# Editing an antibody Fv against the bacterial ribonuclease VapC

Target, VapC: MPLFDTDVLIDILRGKAGAKEAVLKYSGMENLISVITYGEILFGMREHEDEKTLMFLNAFKTVGVEKETAEIALDIKRRSKGHSLELYDCLIAAIAIKRNIPLITRNKKHYPDKRVRVITPEY

Starting Fv, with VH and VL each numbered sequentially: VH: EVQLVESGGGLVQPGGSLRLSCAASGFTIDDDGMSWVRQAPGKGLEWVATIDDDDGSTYYLDSVKGRFTISRDSSKNTLYLQMNSLRAEDTAVYYCAPEKNGRLKYWGQGTLVTVSS VL: DIQMTQSPSSLSASVGDRVTITCKASQNINDFLAWYQQKPGKAPKTLIYLARNSETGVPSRFSGSGSGTDFTLTISSLQPEDFATYFCLQAFSYPMTFGQGTKVEIK

This is the structural model for those sequences.
Amino acid sequence: MPLFDTDVLIDILRGKAGAKEAVLKYSGMENLISVITYGEILFGMREHEDEKTLMFLNAFKTVGVEKETAEIALDIKRRSKGHSLELYDCLIAAIAIKRNIPLITRNKKHYPDKRVRVITPEY
Amino acid sequence: EVQLVESGGGLVQPGGSLRLSCAASGFTIDDDGMSWVRQAPGKGLEWVATIDDDDGSTYYLDSVKGRFTISRDSSKNTLYLQMNSLRAEDTAVYYCAPEKNGRLKYWGQGTLVTVSS
Amino acid sequence: DIQMTQSPSSLSASVGDRVTITCKASQNINDFLAWYQQKPGKAPKTLIYLARNSETGVPSRFSGSGSGTDFTLTISSLQPEDFATYFCLQAFSYPMTFGQGTKVEIK
Repeated sequence: MPLFDTDVLIDILRGKAGAKEAVLKYSGMENLISVITYGEILFGMREHEDEKTLMFLNAFKTVGVEKETAEIALDIKRRSKGHSLELYDCLIAAIAIKRNIPLITRNKKHYPDKRVRVITPEY
Repeated sequence: EVQLVESGGGLVQPGGSLRLSCAASGFTIDDDGMSWVRQAPGKGLEWVATIDDDDGSTYYLDSVKGRFTISRDSSKNTLYLQMNSLRAEDTAVYYCAPEKNGRLKYWGQGTLVTVSS
Repeated sequence: DIQMTQSPSSLSASVGDRVTITCKASQNINDFLAWYQQKPGKAPKTLIYLARNSETGVPSRFSGSGSGTDFTLTISSLQPEDFATYFCLQAFSYPMTFGQGTKVEIK
């Protein structure tokens, strides 16, 4: 039951060669995205893309951010001194840690906390 | 094509030192965690050390900690294992391998280290 | 540390047989389990990674299953070239640990 990061979903939506096959081979019985990823994709889509993008996103289960998630994200930031981590990446990492699931991303450098099990698709 | 060439093995007396090299081509050693794995004659596989691709953190098997040092030289695309205070139990074929997506993806042919009086 | 218990330690089988090898982790390792094949005098070769994904060039008769603590490598129809020792590896946490190995002998 993996968590998919924003970058790999954008690559699929933009038709990057090999991305769909390489990313989705890590699919499980349930494929998760954070509400952060959902929101990032919605805010980045063009108006003519609405139907296609929403249909794609609806194939995933969207998971929310709770108070505990934000507290874990703060712990991640504090443990990662020497990195300039953004709030959204810390929240995504916190979801992966809390649920004990791998994160599918090509942005491995954004997730220095070793409790996050990163899988990097090759495409 | 990816190639890994381990070198620097040989016969050494107990207490001696040896430096292993692993020259990589077909990929950049900075892109993945890099590991050393050893296999004593007639025995199974044993992980020895890893250097992380992000922050350069190092991890060691307890029995080699303090004696072995893993390092890399990005300009030469080469991984090293400095082995000090060698013991008979360190006798093995040593392999280097990049760590990617939950496995050691490519393996060289290994270099033999023999620690004997 | 996470211990990997592999069974059986050896087996004999005929060409065409279905062979199963199991690995049990002492702690939950999610899907971070890989299978290796090693022939005498050769370096190990990756067969399966992340419990069930085939490495490039691996014959389809090799498959992996399991999650968490219990994992299985299956060879659906054993071939003469499958004589080898098979190892599992957990790559969930350091120290990474291998199973003891399973020697497969062809009758």

All structures and changes in binding described here came from computation, not from measurement.

## VH D52R with VL F92Y

The first mutant carried two edits. VH D52, in CDR-H2, formed a salt bridge with target K114 and was changed to arginine. VL F92, in CDR-L3, lay against target R117 and hydrogen-bonded to it through the backbone, and was changed to tyrosine.

The mutant ranked far lower than the starting design, which remained the working design. The complex could not be modelled with confidence. Arginine put a positive charge where an acid had paired with a lysine, so repulsion was a plausible cause, although this mutant could not separate the two edits.

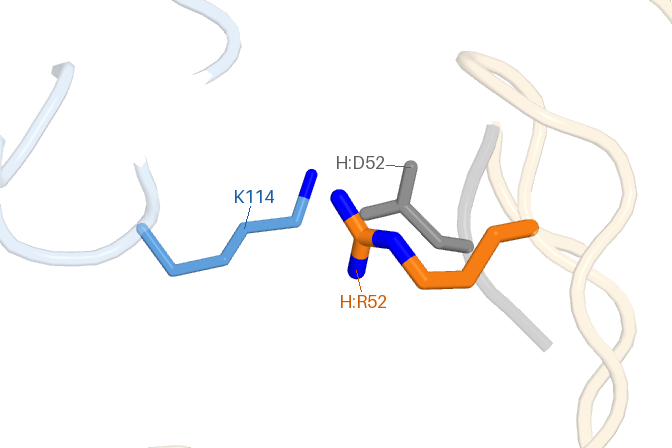
VH D52R is shown beside target K114, with the old side chain in gray, the new one in orange and target residues in blue. Dashes in these pictures mark polar contacts in a single prediction; the text follows the consensus of the predictions, so the two can differ.

## VH D54F

VH D54, also in CDR-H2, made a hydrogen bond to target H83. The edit replaced this small acid with phenylalanine.

The change was computed to be strongly unfavorable and was dropped. No reliable binding geometry emerged to explain why. Phenylalanine could not have kept the side-chain hydrogen bond, and its large, rigid ring may have been hard to accommodate.

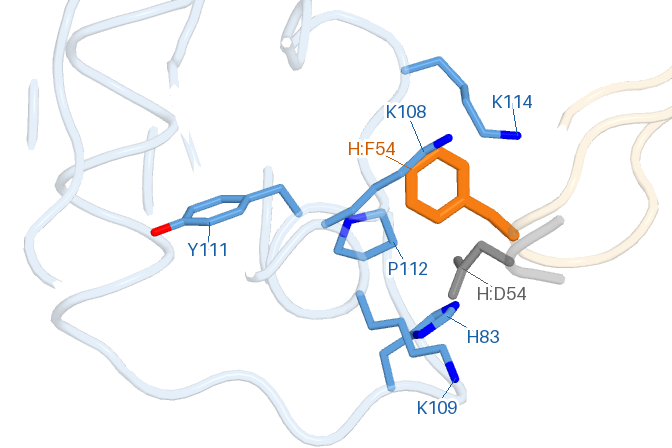
VH D54F is shown among target H83, K108, K109, Y111, P112 and K114.

## VL N30H

In CDR-L1, VL N30 hydrogen-bonded to the backbone of N100, in a loop of the target. It was exchanged for histidine.

This mutant was predicted to bind worse, so the asparagine stayed. Its placement on the target was uncertain. Histidine can form hydrogen bonds too, but a backbone partner has little freedom to adjust, and the ring may not have matched the reach and angle of the amide.

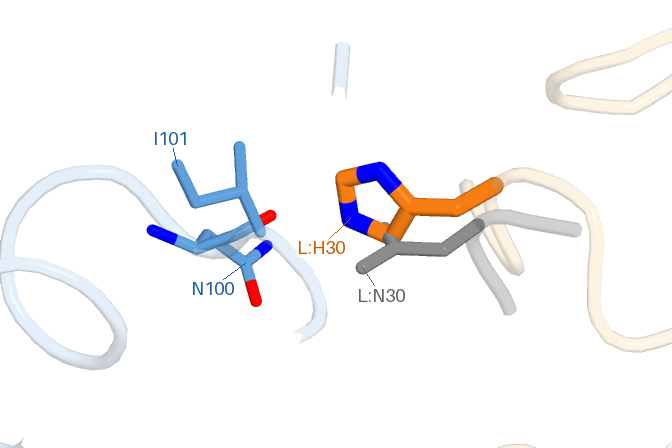
VL N30H is shown next to target N100 and I101.

## VH D52Q

This time VH D52, the salt-bridge partner of target K114, was changed alone, to the neutral and longer glutamine.

The mutant ranked lower and was set aside. VH Q52 rested against K114 with no salt bridge. The hydrogen bond from VH D54 to target H83 also disappeared, as did the packing of VH N101 on target T120. Together with the arginine mutant, this suggested that position 52 needed a negative charge opposite the lysine.

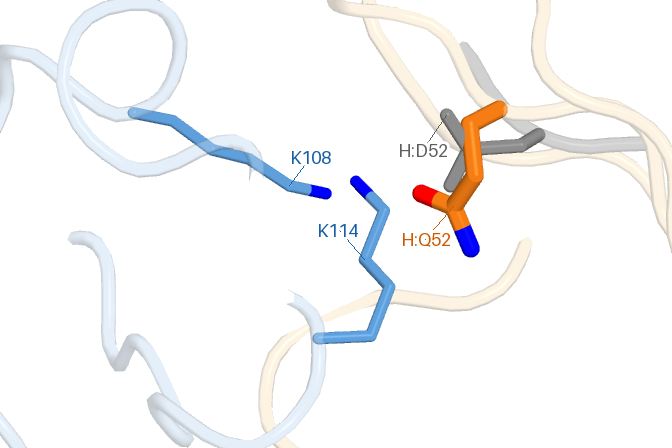
VH D52Q is shown with target K108 and K114.

## VL N30D with VL F92Y

VL N30, which bonded to the backbone of target N100, became aspartate. VL F92, which lay against target R117, became tyrosine.

The pair was computed to be unfavorable, and neither edit was retained. The model gave no dependable view of the interface. Aspartate is nearly the same shape as asparagine but lacks its hydrogen-bond donor, which would matter if the partner was a backbone carbonyl. With two edits present, that remained a hypothesis.

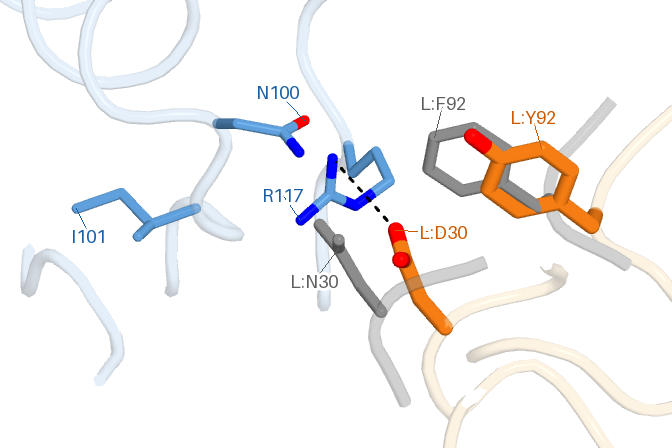
VL N30D and VL F92Y are shown near target N100, I101 and R117.

## VL F32Y with VL F92M

Two phenylalanines met target R117, which sits in a strand: VL F92, and VL F32 of CDR-L1, which also touched target P102. This mutant had tyrosine at position 32 and methionine at position 92.

It was predicted to bind much worse, and both phenylalanines were kept. Its contacts could not be assigned reliably. Aromatic rings pack well against the flat guanidinium group and long side chain of arginine, so losing the ring at position 92 may have been costly. The added hydroxyl at position 32 could also have contributed.

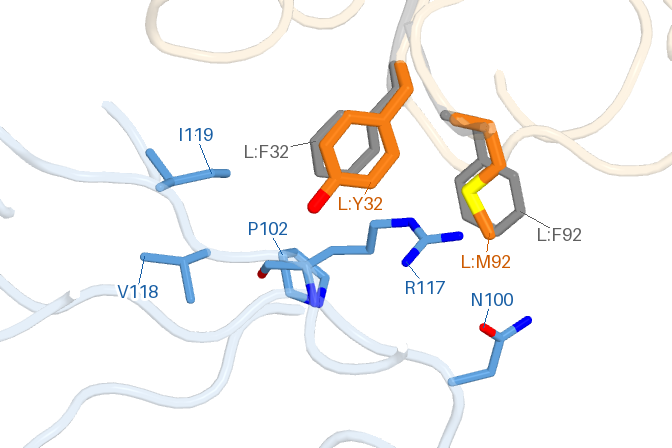
VL F32Y and VL F92M, overlaid on the earlier design's pose, are shown with target N100, P102, R117, V118 and I119.

## VL F32Q with VL L50N

VL F32 covered target P102 and R117, while VL L50, in CDR-L2, packed against target Y26 and I119. The edits put glutamine at position 32 and asparagine at position 50.

The result ranked far lower, leaving the working design unchanged. No trustworthy arrangement of the complex was found. Both edits set polar amides against largely nonpolar surfaces, where they would probably give up water without finding good partners. How the loss divided between them was unknown.

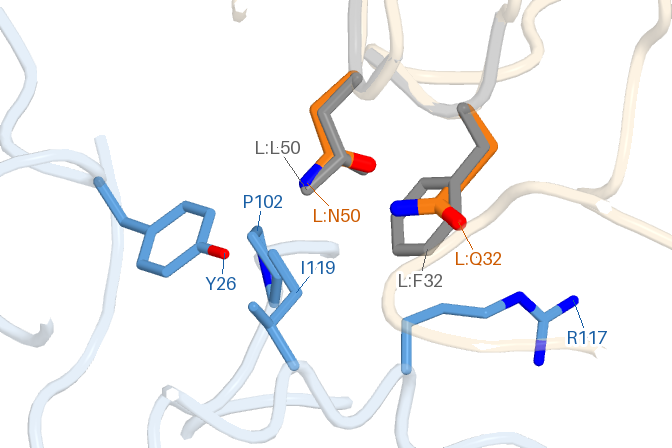
VL F32Q and VL L50N, overlaid on the earlier design's pose, are shown with target Y26, P102, R117 and I119.

## VL N53I with VL F92Y

VL N53, in CDR-L2, only grazed the helical target residues K25 and Y26, and was changed to isoleucine. VL F92, against target R117, was again changed to tyrosine.

This mutant was predicted to bind better and became the working design, carrying both edits forward. VL I53 packed on K25 and Y26, probably because its hydrocarbon suited the lysine's aliphatic stem and the tyrosine's ring. VL Y92 preserved both contacts with R117 and added a hydrogen bond to target N100.

Elsewhere, VH D55 gained a salt bridge with target K114, and VL R52 a hydrogen bond to the backbone of target S27. VH D54 lost its bond to target H83, and VH N101 its packing on target T120. Neither edit could be credited alone, but tyrosine was evidently acceptable at position 92, which cast suspicion on its earlier companions, VH D52R and VL N30D.

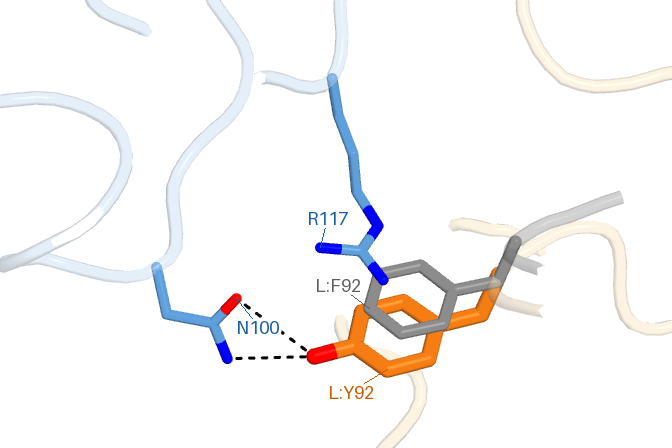
VL F92Y is shown with target N100 and R117.

## VL N30R

VL N30 still held its hydrogen bond to the backbone of target N100. Here it was replaced by arginine.

The edit was computed to be highly unfavorable and was discarded. Once more the binding geometry was unresolved. Histidine, aspartate and arginine had now all appeared here in lower-ranking mutants, consistent with a need for a short, neutral amide. Arginine may also have been repelled by the nearby target R117.

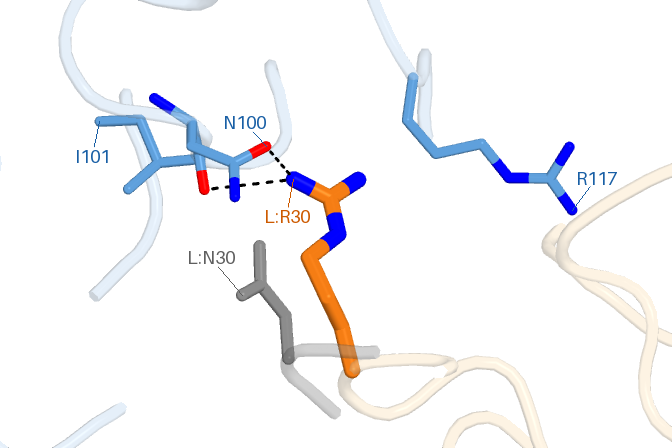
VL N30R is shown near target N100, I101 and R117.

## VL L50S

VL L50, which lay against target Y26 and I119, was shortened to serine.

The mutant ranked far below the working design, so leucine was kept. The Fv could not be placed confidently on the target. Serine was probably too small and polar to cover these hydrophobic side chains. This agreed with the earlier mutant containing VL L50N, and showed that a change at position 50 alone could cause a large predicted loss.

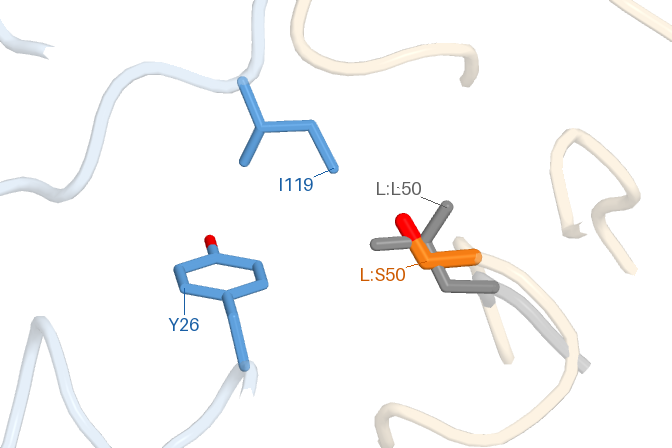
VL L50S is shown with target Y26 and I119.

## VL Y92K

VL Y92 hydrogen-bonded to target N100, and met target R117 through both packing and a backbone hydrogen bond. The edit introduced lysine.

Binding was predicted to be much worse, and the tyrosine remained. VL K92 made only glancing contact with R117 and none with N100. A new hydrogen bond between VL Y49 and target Y26 did not compensate. The likely reason was that a flexible cation, repelled by arginine, had replaced a ring well suited to it.

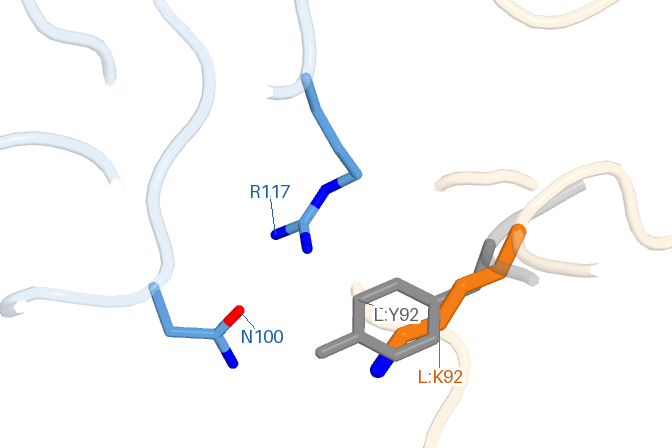
VL Y92K is shown with target N100 and R117.

## VH K100S

In the working design, VH K100 of CDR-H3 packed against E122, near the target's C terminus, and formed a salt bridge with it. It was changed to serine.

This edit was computed to be very unfavorable and was not adopted. VH S100 scarcely reached E122, although VL R52 picked up a hydrogen bond to the backbone of target Y26. Serine had neither the length nor the positive charge of lysine, and both probably mattered for engaging the glutamate.

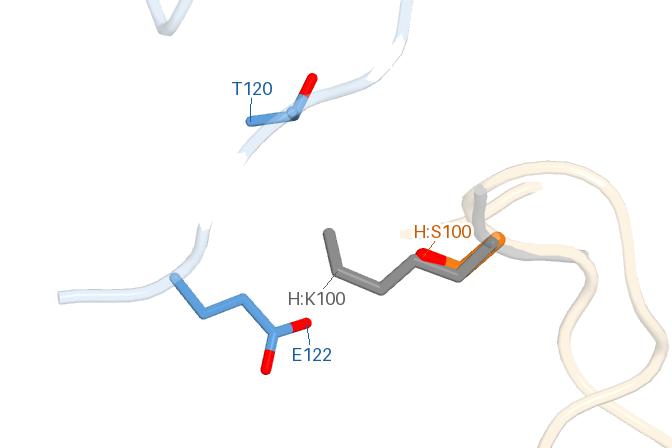
VH K100S is shown beside target T120 and E122.

## VH D54I

By this stage VH D54 formed a salt bridge with target K114 in place of its original bond to H83. It was replaced with isoleucine.

The mutant ranked higher and took over as the working design. VH I54 packed against target P112 and K114. Since VH D52 and D55 also paired with that lysine, the acid at position 54 may have been dispensable, and covering the proline ring and lysine stem more useful. Hydrophobicity alone did not explain the gain, given the large loss with phenylalanine. The more compact isoleucine may have fitted better, although the two were tried in different backgrounds.

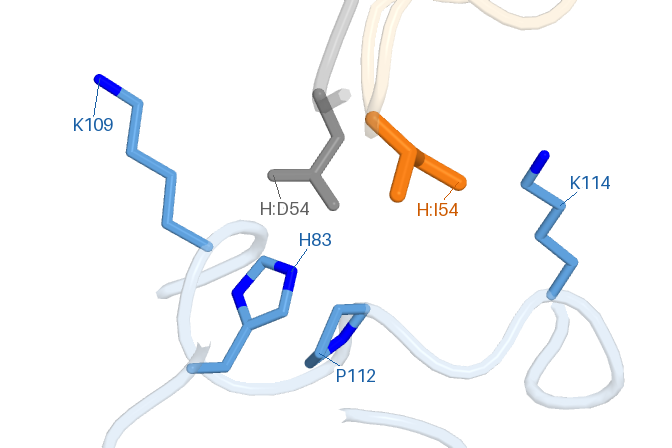
VH D54I is shown among target H83, K109, P112 and K114.

## VH S57D with VL F32W

VH S57, in CDR-H2, hydrogen-bonded to target K114 and became aspartate. VL F32, which now packed only on target R117, became tryptophan.

The combination was computed to be favorable, and both edits entered the working design. VH D57 formed a salt bridge with K114, while VL W32 spanned target R117 and I119. VH K100 lost its packing on target E122 but kept the salt bridge. A charged partner for the lysine and a broader ring over the strand were both plausible gains, but neither was tested alone.

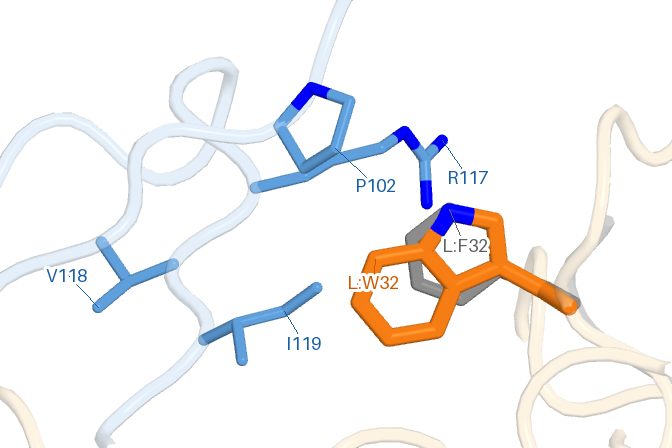
VL F32W is shown with target P102, R117, V118 and I119.

## VH D53N

VH D53, in CDR-H2, formed a salt bridge with K108, in a helix of the target. Changing it to asparagine removed the charge with little change in shape.

The mutant was predicted to bind worse, so aspartate was retained. VH N53 still reached K108, but through a neutral hydrogen bond. Because the two side chains are so similar in size, the comparison pointed to charge as the useful feature.

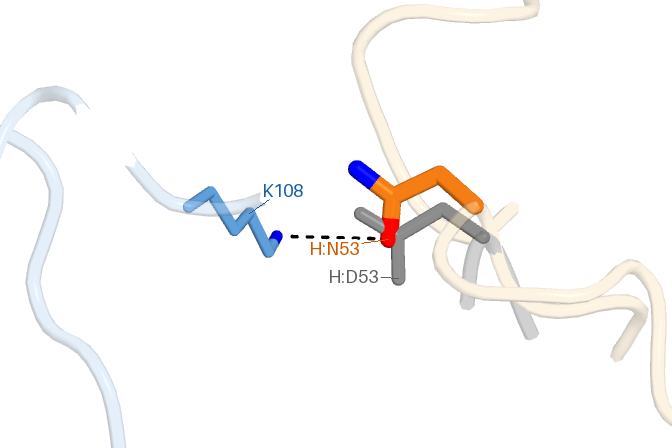
VH D53N is shown with target K108.

## VL Y49P

VL Y49, a framework residue just before CDR-L2, had initially hydrogen-bonded to target K25 and now bonded to target Y26. It was changed to proline.

The mutant ranked far lower and was not carried forward. VL P49 made no lasting contact with the target. VL L50 lost its packing on target I119, and VL R52 its bond to the backbone of target S27. VH K100 regained packing on target E122 but lost the salt bridge. Proline restricts the backbone and lacks an amide hydrogen, so the spread of losses suggested that it disturbed the adjoining loop besides removing the tyrosine's contact.

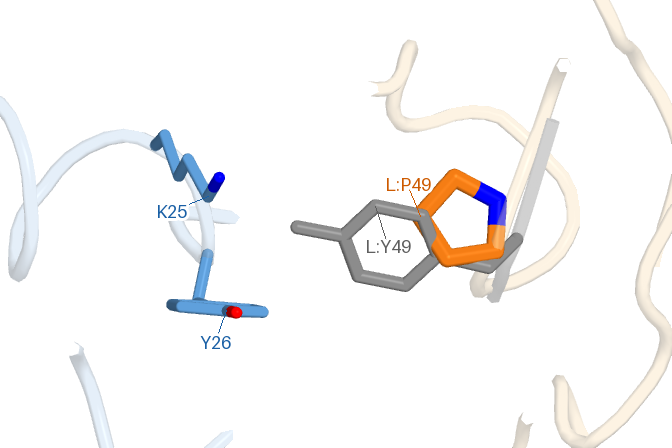
VL Y49P is shown with target K25 and Y26.

## The resulting design

The best design combined VH D54I and S57D with VL F32W, N53I and F92Y. It was predicted to bind far better than the starting Fv, and its interface was modelled with confidence.

Final Fv: VH: EVQLVESGGGLVQPGGSLRLSCAASGFTIDDDGMSWVRQAPGKGLEWVATIDDIDGDTYYLDSVKGRFTISRDSSKNTLYLQMNSLRAEDTAVYYCAPEKNGRLKYWGQGTLVTVSS VL: DIQMTQSPSSLSASVGDRVTITCKASQNINDWLAWYQQKPGKAPKTLIYLARISETGVPSRFSGSGSGTDFTLTISSLQPEDFATYFCLQAYSYPMTFGQGTKVEIK

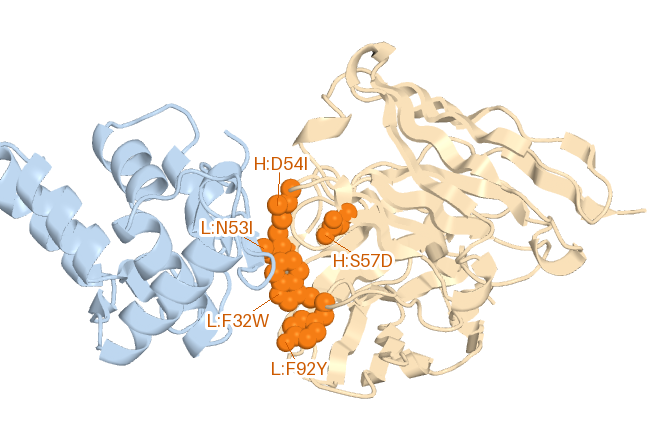
The whole final complex is shown with the target in pale blue, the Fv in pale orange and the side chains that differ from the start as orange spheres.

## What the predictions favored against VapC

The predictions favored complementary charges at two sites. In CDR-H2, aspartates at VH 52, 55 and 57 surrounded target K114, and VH D53 paired with target K108, while a compact hydrophobic residue at VH 54 covered target P112. In CDR-H3, VH K100 and K105 supplied long, positive side chains for target E122.

Between the chains' polar contacts, the target called for packing. Aromatic rings at VL 32 and 92 suited target R117, with tryptophan also reaching target I119. Aliphatic residues at VL 50 and 53 covered target K25, Y26 and I119. VL N30 offered a short amide to the backbone of target N100, and VL Y49 a hydrogen bond to target Y26. The bond from VL Y92 to target N100 was absent from the final model, so packing on R117 appeared to be that ring's steadier role.

The changes to avoid, by these predictions, were neutralizing VH D52 or D53, shortening VH K100 to serine, and placing positive charges at VL 30 or 92 near target R117. Small polar residues at VL 50, phenylalanine at VH 54 and proline at VL 49 were also disfavored.